Fitting a nanobody to an ASCH domain-containing protein

How does a binder hold a surface where water competes for so many of the side chains? This site, on an ASCH domain-containing protein from unclassified Candidatus Gracilibacteria, mixes a partly hydrophobic helical patch with polar and charged groups, many of them acidic. Covering nonpolar surface is generally favorable, but any polar group that loses its water needs a new partner. Every structure and binding change here is a computational prediction, not an experimental observation.

The target's sequence is: MRTYLLNVQEPYKTFILNGEKTFEGRLNKGKFAEMKVGDFLKLENTREKFEIISKNIFANFSKMMENLGFEKVIPDAESIDDAVNNVYYKFYSPEDEKKFGVVAIEIKKI

The starting nanobody, our first working design, is: QVQLVESGGGLVQPGGSLRLSCAASGFTLSTYLASWVRQAPGEGFEWVSSIFKGRPITDGDSAKGRFTTSRDDAKNTLYLQMSNLQPEDTGVYYCATYRRRASGGYIESWGQGTQVTVSS

This is the structural model for those sequences.
Amino acid sequence: MRTYLLNVQEPYKTFILNGEKTFEGRLNKGKFAEMKVGDFLKLENTREKFEIISKNIFANFSKMMENLGFEKVIPDAESIDDAVNNVYYKFYSPEDEKKFGVVAIEIKKI
Amino acid sequence: QVQLVESGGGLVQPGGSLRLSCAASGFTLSTYLASWVRQAPGEGFEWVSSIFKGRPITDGDSAKGRFTTSRDDAKNTLYLQMSNLQPEDTGVYYCATYRRRASGGYIESWGQGTQVTVSS
Repeated sequence: MRTYLLNVQEPYKTFILNGEKTFEGRLNKGKFAEMKVGDFLKLENTREKFEIISKNIFANFSKMMENLGFEKVIPDAESIDDAVNNVYYKFYSPEDEKKFGVVAIEIKKI
Repeated sequence: QVQLVESGGGLVQPGGSLRLSCAASGFTLSTYLASWVRQAPGEGFEWVSSIFKGRPITDGDSAKGRFTTSRDDAKNTLYLQMSNLQPEDTGVYYCATYRRRASGGYIESWGQGTQVTVSS
């Protein structure tokens, strides 16, 4: 079991802290590919700790949000298309999305 | 022009109460995530509470059920009712909002802060 330190940008950090955002979506590579159910997350500059309670892999962000409900991933998005085009594609290229796929980490405050 | 103005801070004895206000102008407060954040002397910022649309208000662990956050939509104002204040609650209290741009991304707006001092 491991503890990972994450740097999450606002307002998504506050959405995690306030329970609106319960899934963190990332490319399925690096430490996110290594994370396991039962591992822990800490957010930078916070006191709160979270347990990883599920991990799911999807072909892309759109499929991830279709399956999970986009409000639990990007709470202030207007639609899946809004979340993909105006949030995720600001951080990730469609080419990398296709290459690596997407992982969704469900977290619970402990 | 967008503004957030905090008020209601002051000196209070341990166990006392204060109500902070954050008056917003230039935008509709209830549309966006709004938070109370504080900074104790010599420390970083600490999330106190937030409100998002009509959803349940959530508090940070350090408030321990002593603080009540509310919003008056007619006055476009966010409130923090603080009770049973302790010396460790001393700090500058800010309200902050995150407004989405049409093109994506966020505009982060903060007030100037209001000082809360809890001392006997």

Residues are numbered sequentially along each chain, not by an antibody convention. CDR1, CDR2 and CDR3 are the nanobody's binding loops, and the framework supports them. Every substitution is in the binder, and each mutant is built from and compared with the working design, the best so far.

How is the favorability of binding affected by asparagine in place of Lys53? It is predicted to go down. This CDR2 lysine has no lasting contact with the target, yet the mutant cannot be placed reliably. The contacts do not explain the loss, and Lys53 stays.

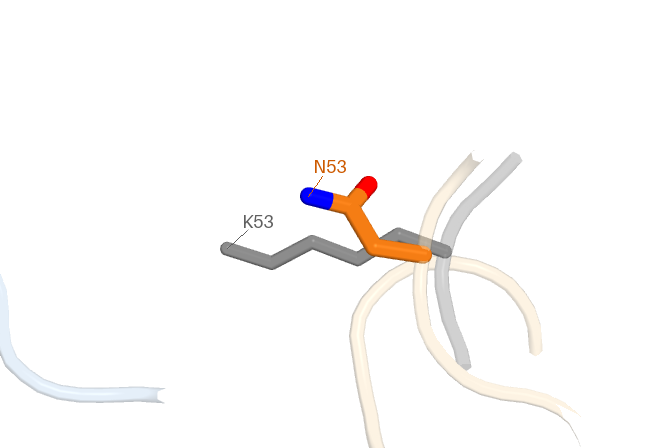
Asparagine in place of Lys53, with the old side chain gray and the new one orange; target residues, blue in these close-ups, are too distant to appear here. Each close-up shows one of several predicted models, with close polar atoms joined by dashes; the text follows the consensus of the predictions, so the two can differ.

Does binding rise with histidine in place of Tyr98? No, it is predicted to fall. The CDR3 tyrosine rests against the target's Glu10 and Pro11, whereas the mutant's position is uncertain. A smaller, more polar ring may cover the proline less well.

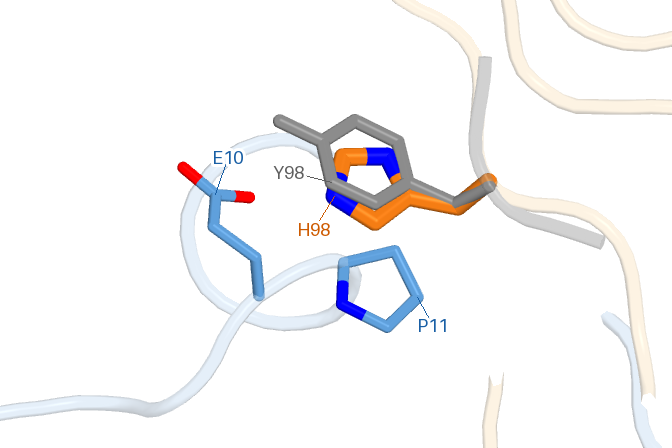
Histidine in place of Tyr98, beside the target's Glu10 and Pro11.

Is there any benefit from histidine in place of Ser50 and asparagine in place of Gly104? None, the pair is a large predicted liability. Ser50 in CDR2 hydrogen-bonds to the target's Asn18, and Gly104 in CDR3 grazes its Asn86. The mutant has no dependable binding arrangement. Both substitutions add bulk near the target, so crowding is plausible, but neither can be singled out.

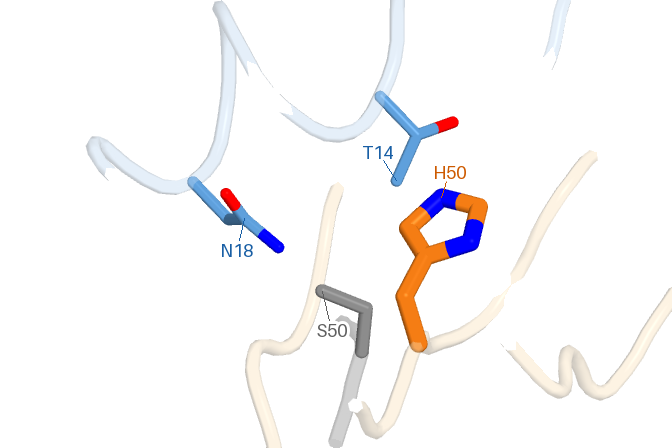
Histidine in place of Ser50, near the target's Thr14 and Asn18.

Would tyrosine in place of Arg55 tighten or loosen the grip? Loosen it greatly, the prediction says. This CDR2 arginine lies against the target's Glu20 and forms a salt bridge, a pairing of opposite charges, with it. Neutral tyrosine cannot do that, which may be why the mutant finds no clear placement.

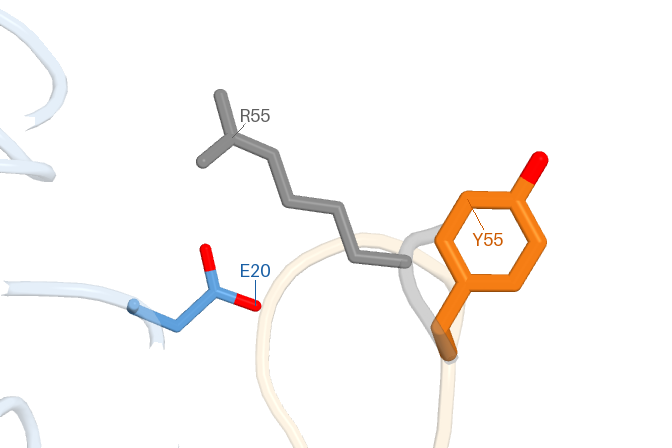
Tyrosine in place of Arg55, beside the target's Glu20.

Would the binder do better or worse with aspartate in place of Thr58, phenylalanine in place of Tyr98 and glutamate in place of Arg100? Much worse, by prediction. Thr58 in CDR2 leans on the target's Asn18, and Tyr98 covers its Glu10 and Pro11. Arg100 in CDR3 lies against the target's Asp76 and pairs with its Asp82. The mutant's contacts are uncertain. A negative charge between two aspartates is an obvious suspect, though the other substitutions may contribute.

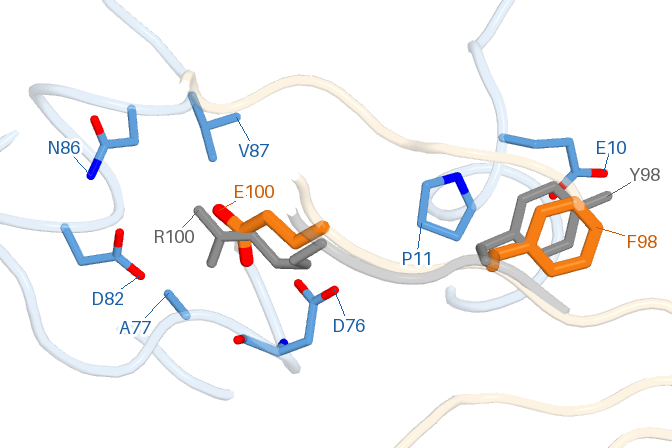
Glutamate in place of Arg100 and phenylalanine in place of Tyr98, overlaid on the earlier pose near the target's Glu10, Pro11, Asp76 and Asp82.

Should we keep or toss histidine in place of Tyr98 together with phenylalanine in place of Ile107? Toss them, as predicted binding worsens sharply. The tyrosine that covers the target's Glu10 and Pro11 is gone again, and no trustworthy complex emerges. Ile107 in CDR3 has no regular target contact, but the loss is larger than with histidine alone, so phenylalanine may disturb the loop.

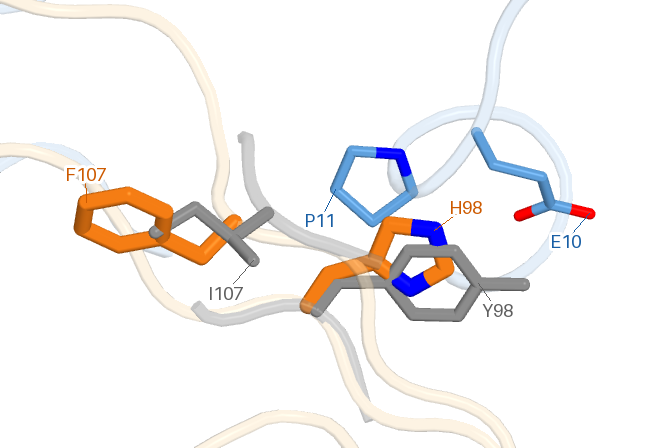
Histidine in place of Tyr98 and phenylalanine in place of Ile107, with the target's Glu10 and Pro11.

What does threonine in place of Gly105 do to the favorability of binding? It goes up in the model. In CDR3, the glycine brushes the target's Asn86, while the threonine brushes its Lys90. Elsewhere, the binder's Arg100 gains a salt bridge to the target's Asp76, although the binder's Arg38 comes near the like-charged target Arg47. Threonine restricts the backbone more than glycine does and may settle the loop in a useful shape. This mutant becomes the working design.

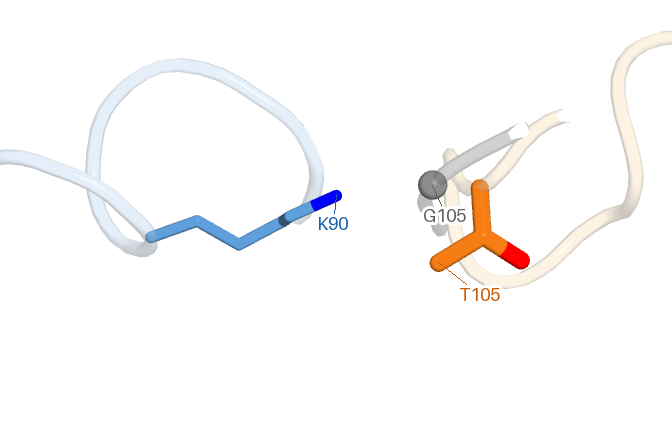
Threonine in place of Gly105, near the target's Lys90.

Does binding rise with tyrosine in place of Leu33, alanine in place of Ser50 and valine in place of Arg55? No, it is expected to fall steeply. Leu33 in CDR1 nestles against the target's Pro11, Thr14 and Phe15, where tyrosine may be too large. Alanine cannot make serine's hydrogen bond to the target's Asn18, nor valine the salt bridge to its Glu20. The mutant's placement is unresolved, and any of these could be responsible.

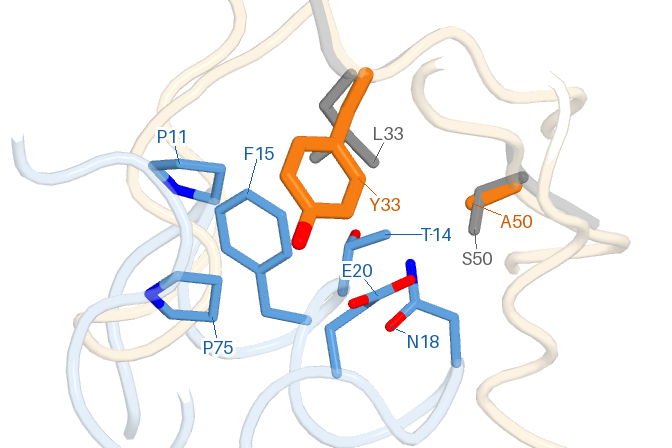
Tyrosine in place of Leu33 and alanine in place of Ser50, overlaid on the earlier pose near the target's Pro11, Thr14, Phe15 and Asn18.

Does serine in place of Leu33, on its own, bring any benefit? None, it carries a heavy predicted cost. Small, polar serine offers little to cover the target's Pro11, Thr14 and Phe15, and the model cannot settle on a complex. Leucine's nonpolar bulk appears to matter here.

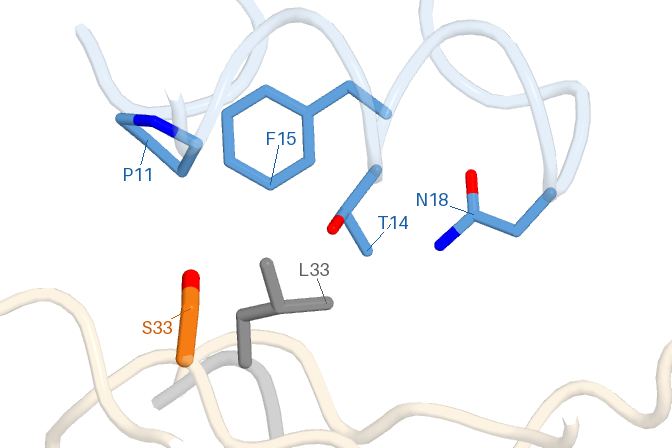
Serine in place of Leu33, facing the target's Pro11, Thr14, Phe15 and Asn18.

Would glycine in place of Tyr106 tighten or loosen the hold? It is predicted to loosen it. This CDR3 tyrosine fits against the target's Pro11, Tyr12 and Asp76 and hydrogen-bonds to that aspartate, while glycine keeps no contact. Other packing goes too, including that of the binder's Trp47 on the target's Thr14 and of Arg100 on Asp76. The ring seems to support the interface beyond its own footprint.

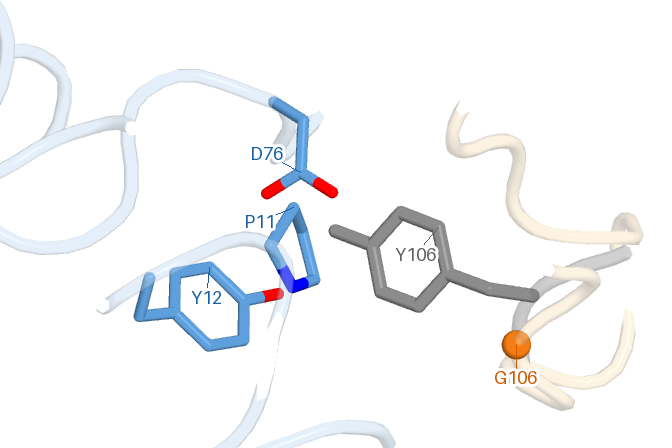
Glycine in place of Tyr106, with the target's Pro11, Tyr12 and Asp76.

Would binding be better or worse with tyrosine in place of Phe52 and proline in place of Ala102? Better, the model says. In CDR2, tyrosine keeps phenylalanine's contacts with the target's Phe15 and Glu20 but loses those with Pro75 and Asp76. In CDR3, proline skims the target's Asp82 and Asn86, as alanine does. The framework's Trp47 and Ser62 gain contact with the target's Glu48 and Arg47, respectively. Proline may stiffen the loop, but the credit cannot be divided. Both substitutions enter the working design.

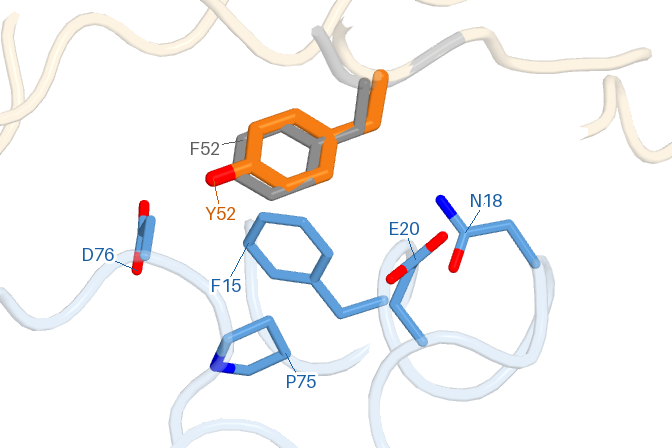
Tyrosine in place of Phe52, near the target's Phe15, Glu20, Pro75 and Asp76.

On this new background, do we keep or toss tyrosine in place of Arg55? Toss it, since predicted binding is far worse. Tyrosine now touches the target's Asn18 and Glu20 and hydrogen-bonds to the glutamate, but the salt bridge is gone and the binder shifts. Its Trp47 finds new partners, while its Leu33 leaves the target's Phe15 and its Glu46 loses a salt bridge to the target's Arg47. A hydrogen bond is apparently a poor replacement for this charge pair.

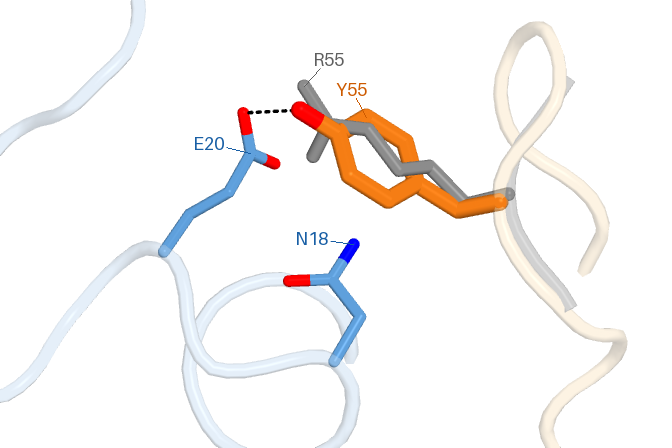
Tyrosine in place of Arg55, with the old binder overlaid on the new pose beside the target's Asn18 and Glu20.

How does the favorability of binding respond to phenylalanine in place of Tyr52, valine in place of Thr58 and glycine in place of Thr105? The computed value drops a long way. Tyr52 lies on the target's Phe15 and Glu20, and Thr105 just reaches its Lys90. Thr58 by now hydrogen-bonds to the backbone of the target's Asn18, which valine's side chain cannot do. The mutant has no reliable placement. Losing that bond and undoing the helpful Thr105 are both plausible causes.

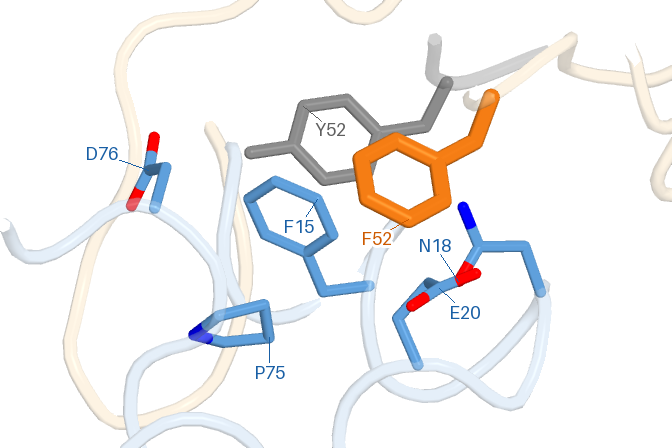
Phenylalanine in place of Tyr52, overlaid on the earlier pose near the target's Phe15, Glu20, Pro75 and Asp76.

Does binding rise with arginine in place of Ile57 and glutamine in place of Gly104? No, the prediction is that it falls. Position 57 in CDR2 has no persistent target contact with either side chain. Glutamine loses glycine's light touch on the target's Tyr12, Asn86 and Lys90, and the binder's Arg100 loses its packing and salt bridge with the target's Asp76. A side chain at 104 may reshape CDR3, although this pair cannot prove it.

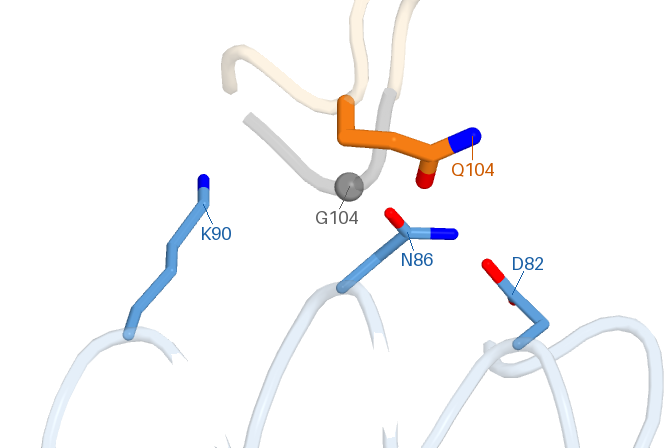
Glutamine in place of Gly104, near the target's Asp82, Asn86 and Lys90.

Is anything gained from arginine in place of Leu33, tyrosine in place of Ser35 and leucine in place of Tyr52? No, the set is a severe liability in the model. Leu33 and Tyr52 both meet the target's Phe15, and Ser35 in CDR1 lies at the edge of its Thr14. The mutant's contacts cannot be established. Charge on a nonpolar patch, crowding at 35 and the missing ring at 52 could each hurt.

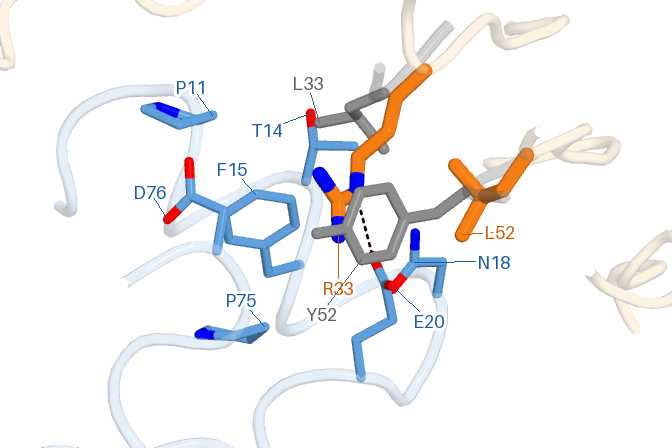
Arginine in place of Leu33 and leucine in place of Tyr52, near the target's Pro11, Thr14, Phe15 and Glu20.

Would leucine in place of Tyr52, lysine in place of Arg100 and tryptophan in place of Tyr106 tighten or loosen the grip? They are expected to loosen it greatly, and the resulting complex is uncertain. Leucine removes the ring lying on the target's Phe15 and Glu20. Lysine keeps the charge but lacks the broad tip with which arginine bridges the target's Asp76 and Asp82. Tryptophan is bulkier than tyrosine and lacks its hydroxyl for bonding to Asp76. Their separate effects are unknown.

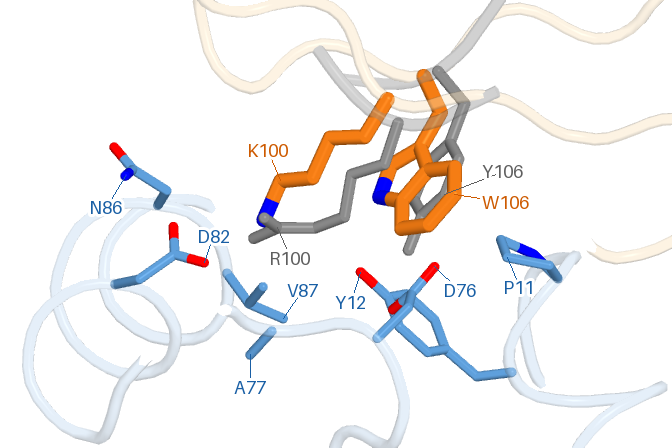
Tryptophan in place of Tyr106 and lysine in place of Arg100, overlaid on the earlier pose near the target's Pro11, Tyr12, Asp76 and Asp82.

Would the binder do better or worse with phenylalanine in place of Tyr52, arginine in place of Ile57 and serine in place of Ile107? Far better, by prediction. Phenylalanine keeps the target's Phe15 and Glu20 and regains its Pro75 and Asp76. Unlike isoleucine, Arg57 reaches the target here, lying against Asn18 and forming a salt bridge with Glu20. Position 107 still makes no regular contact. The binder's Tyr106 adds a hydrogen bond to the target's Tyr12, though its Trp47, Arg55 and Thr58 give up some packing and its Asp59 nears the like-charged target Glu48. Phe52 and Arg57 each appear in a poorer mutant too, so the gain belongs to the combination, and all three substitutions are kept.

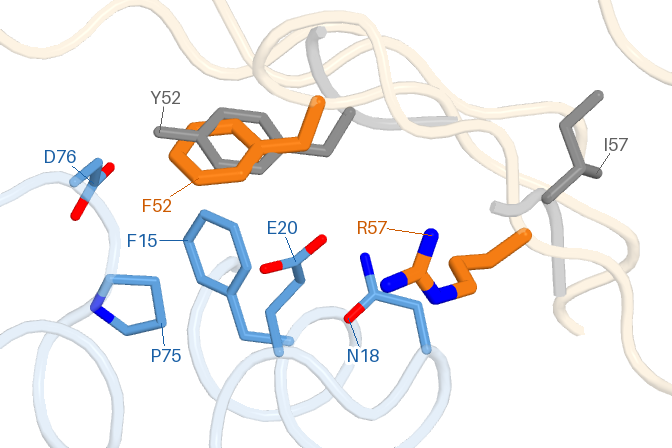
Phenylalanine in place of Tyr52 and arginine in place of Ile57, near the target's Phe15, Asn18, Glu20, Pro75 and Asp76.

This mutant is the best overall, with a confidently modelled interface and far better predicted binding than the start. It differs from the starting nanobody by Arg57, Pro102, Thr105 and Ser107.

Its sequence is: QVQLVESGGGLVQPGGSLRLSCAASGFTLSTYLASWVRQAPGEGFEWVSSIFKGRPRTDGDSAKGRFTTSRDDAKNTLYLQMSNLQPEDTGVYYCATYRRRPSGTYSESWGQGTQVTVSS

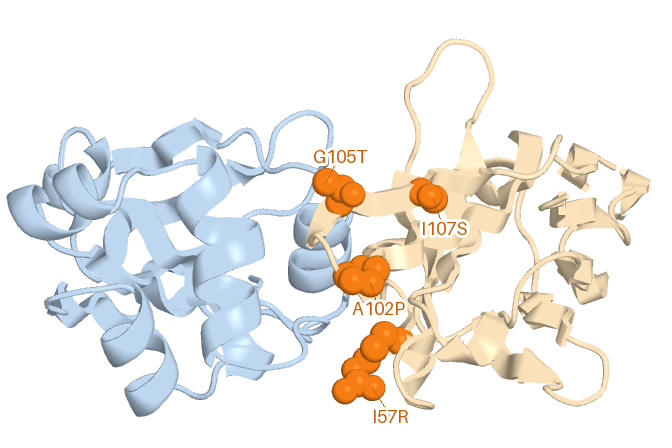
The whole final complex, with the target pale blue, the binder pale orange and the side chains that differ from the start as orange spheres.

So what does this target want? The predictions favor nonpolar and aromatic cover for its helical patch: the binder's Leu33 on Thr14 and Phe15, Phe52 on Phe15 and Pro75, Tyr98 on Glu10 and Pro11, and Tyr106 on Pro11 and Tyr12, with a hydroxyl for Asp76. The binder's Trp47 and Ser50 complete the cover at the target's Asn18, the serine supplying a hydrogen bond. For the target's acids, the predictions favor binder arginines, at 55 and 57 facing Glu20 and at 100 between Asp76 and Asp82. They also favor threonine over glycine at binder position 105, perhaps for loop shape.

The clearest things to avoid in the binder, by these predictions, are trading away the charge at 55, putting a small polar residue at 33, and replacing Tyr98 with histidine or Tyr106 with glycine. Even Lys53, which has no lasting contact, is better kept than changed to asparagine. Bulk at 50 or 104, an acid at 100 and leucine at 52 also look unfavorable, though they are only seen alongside other substitutions.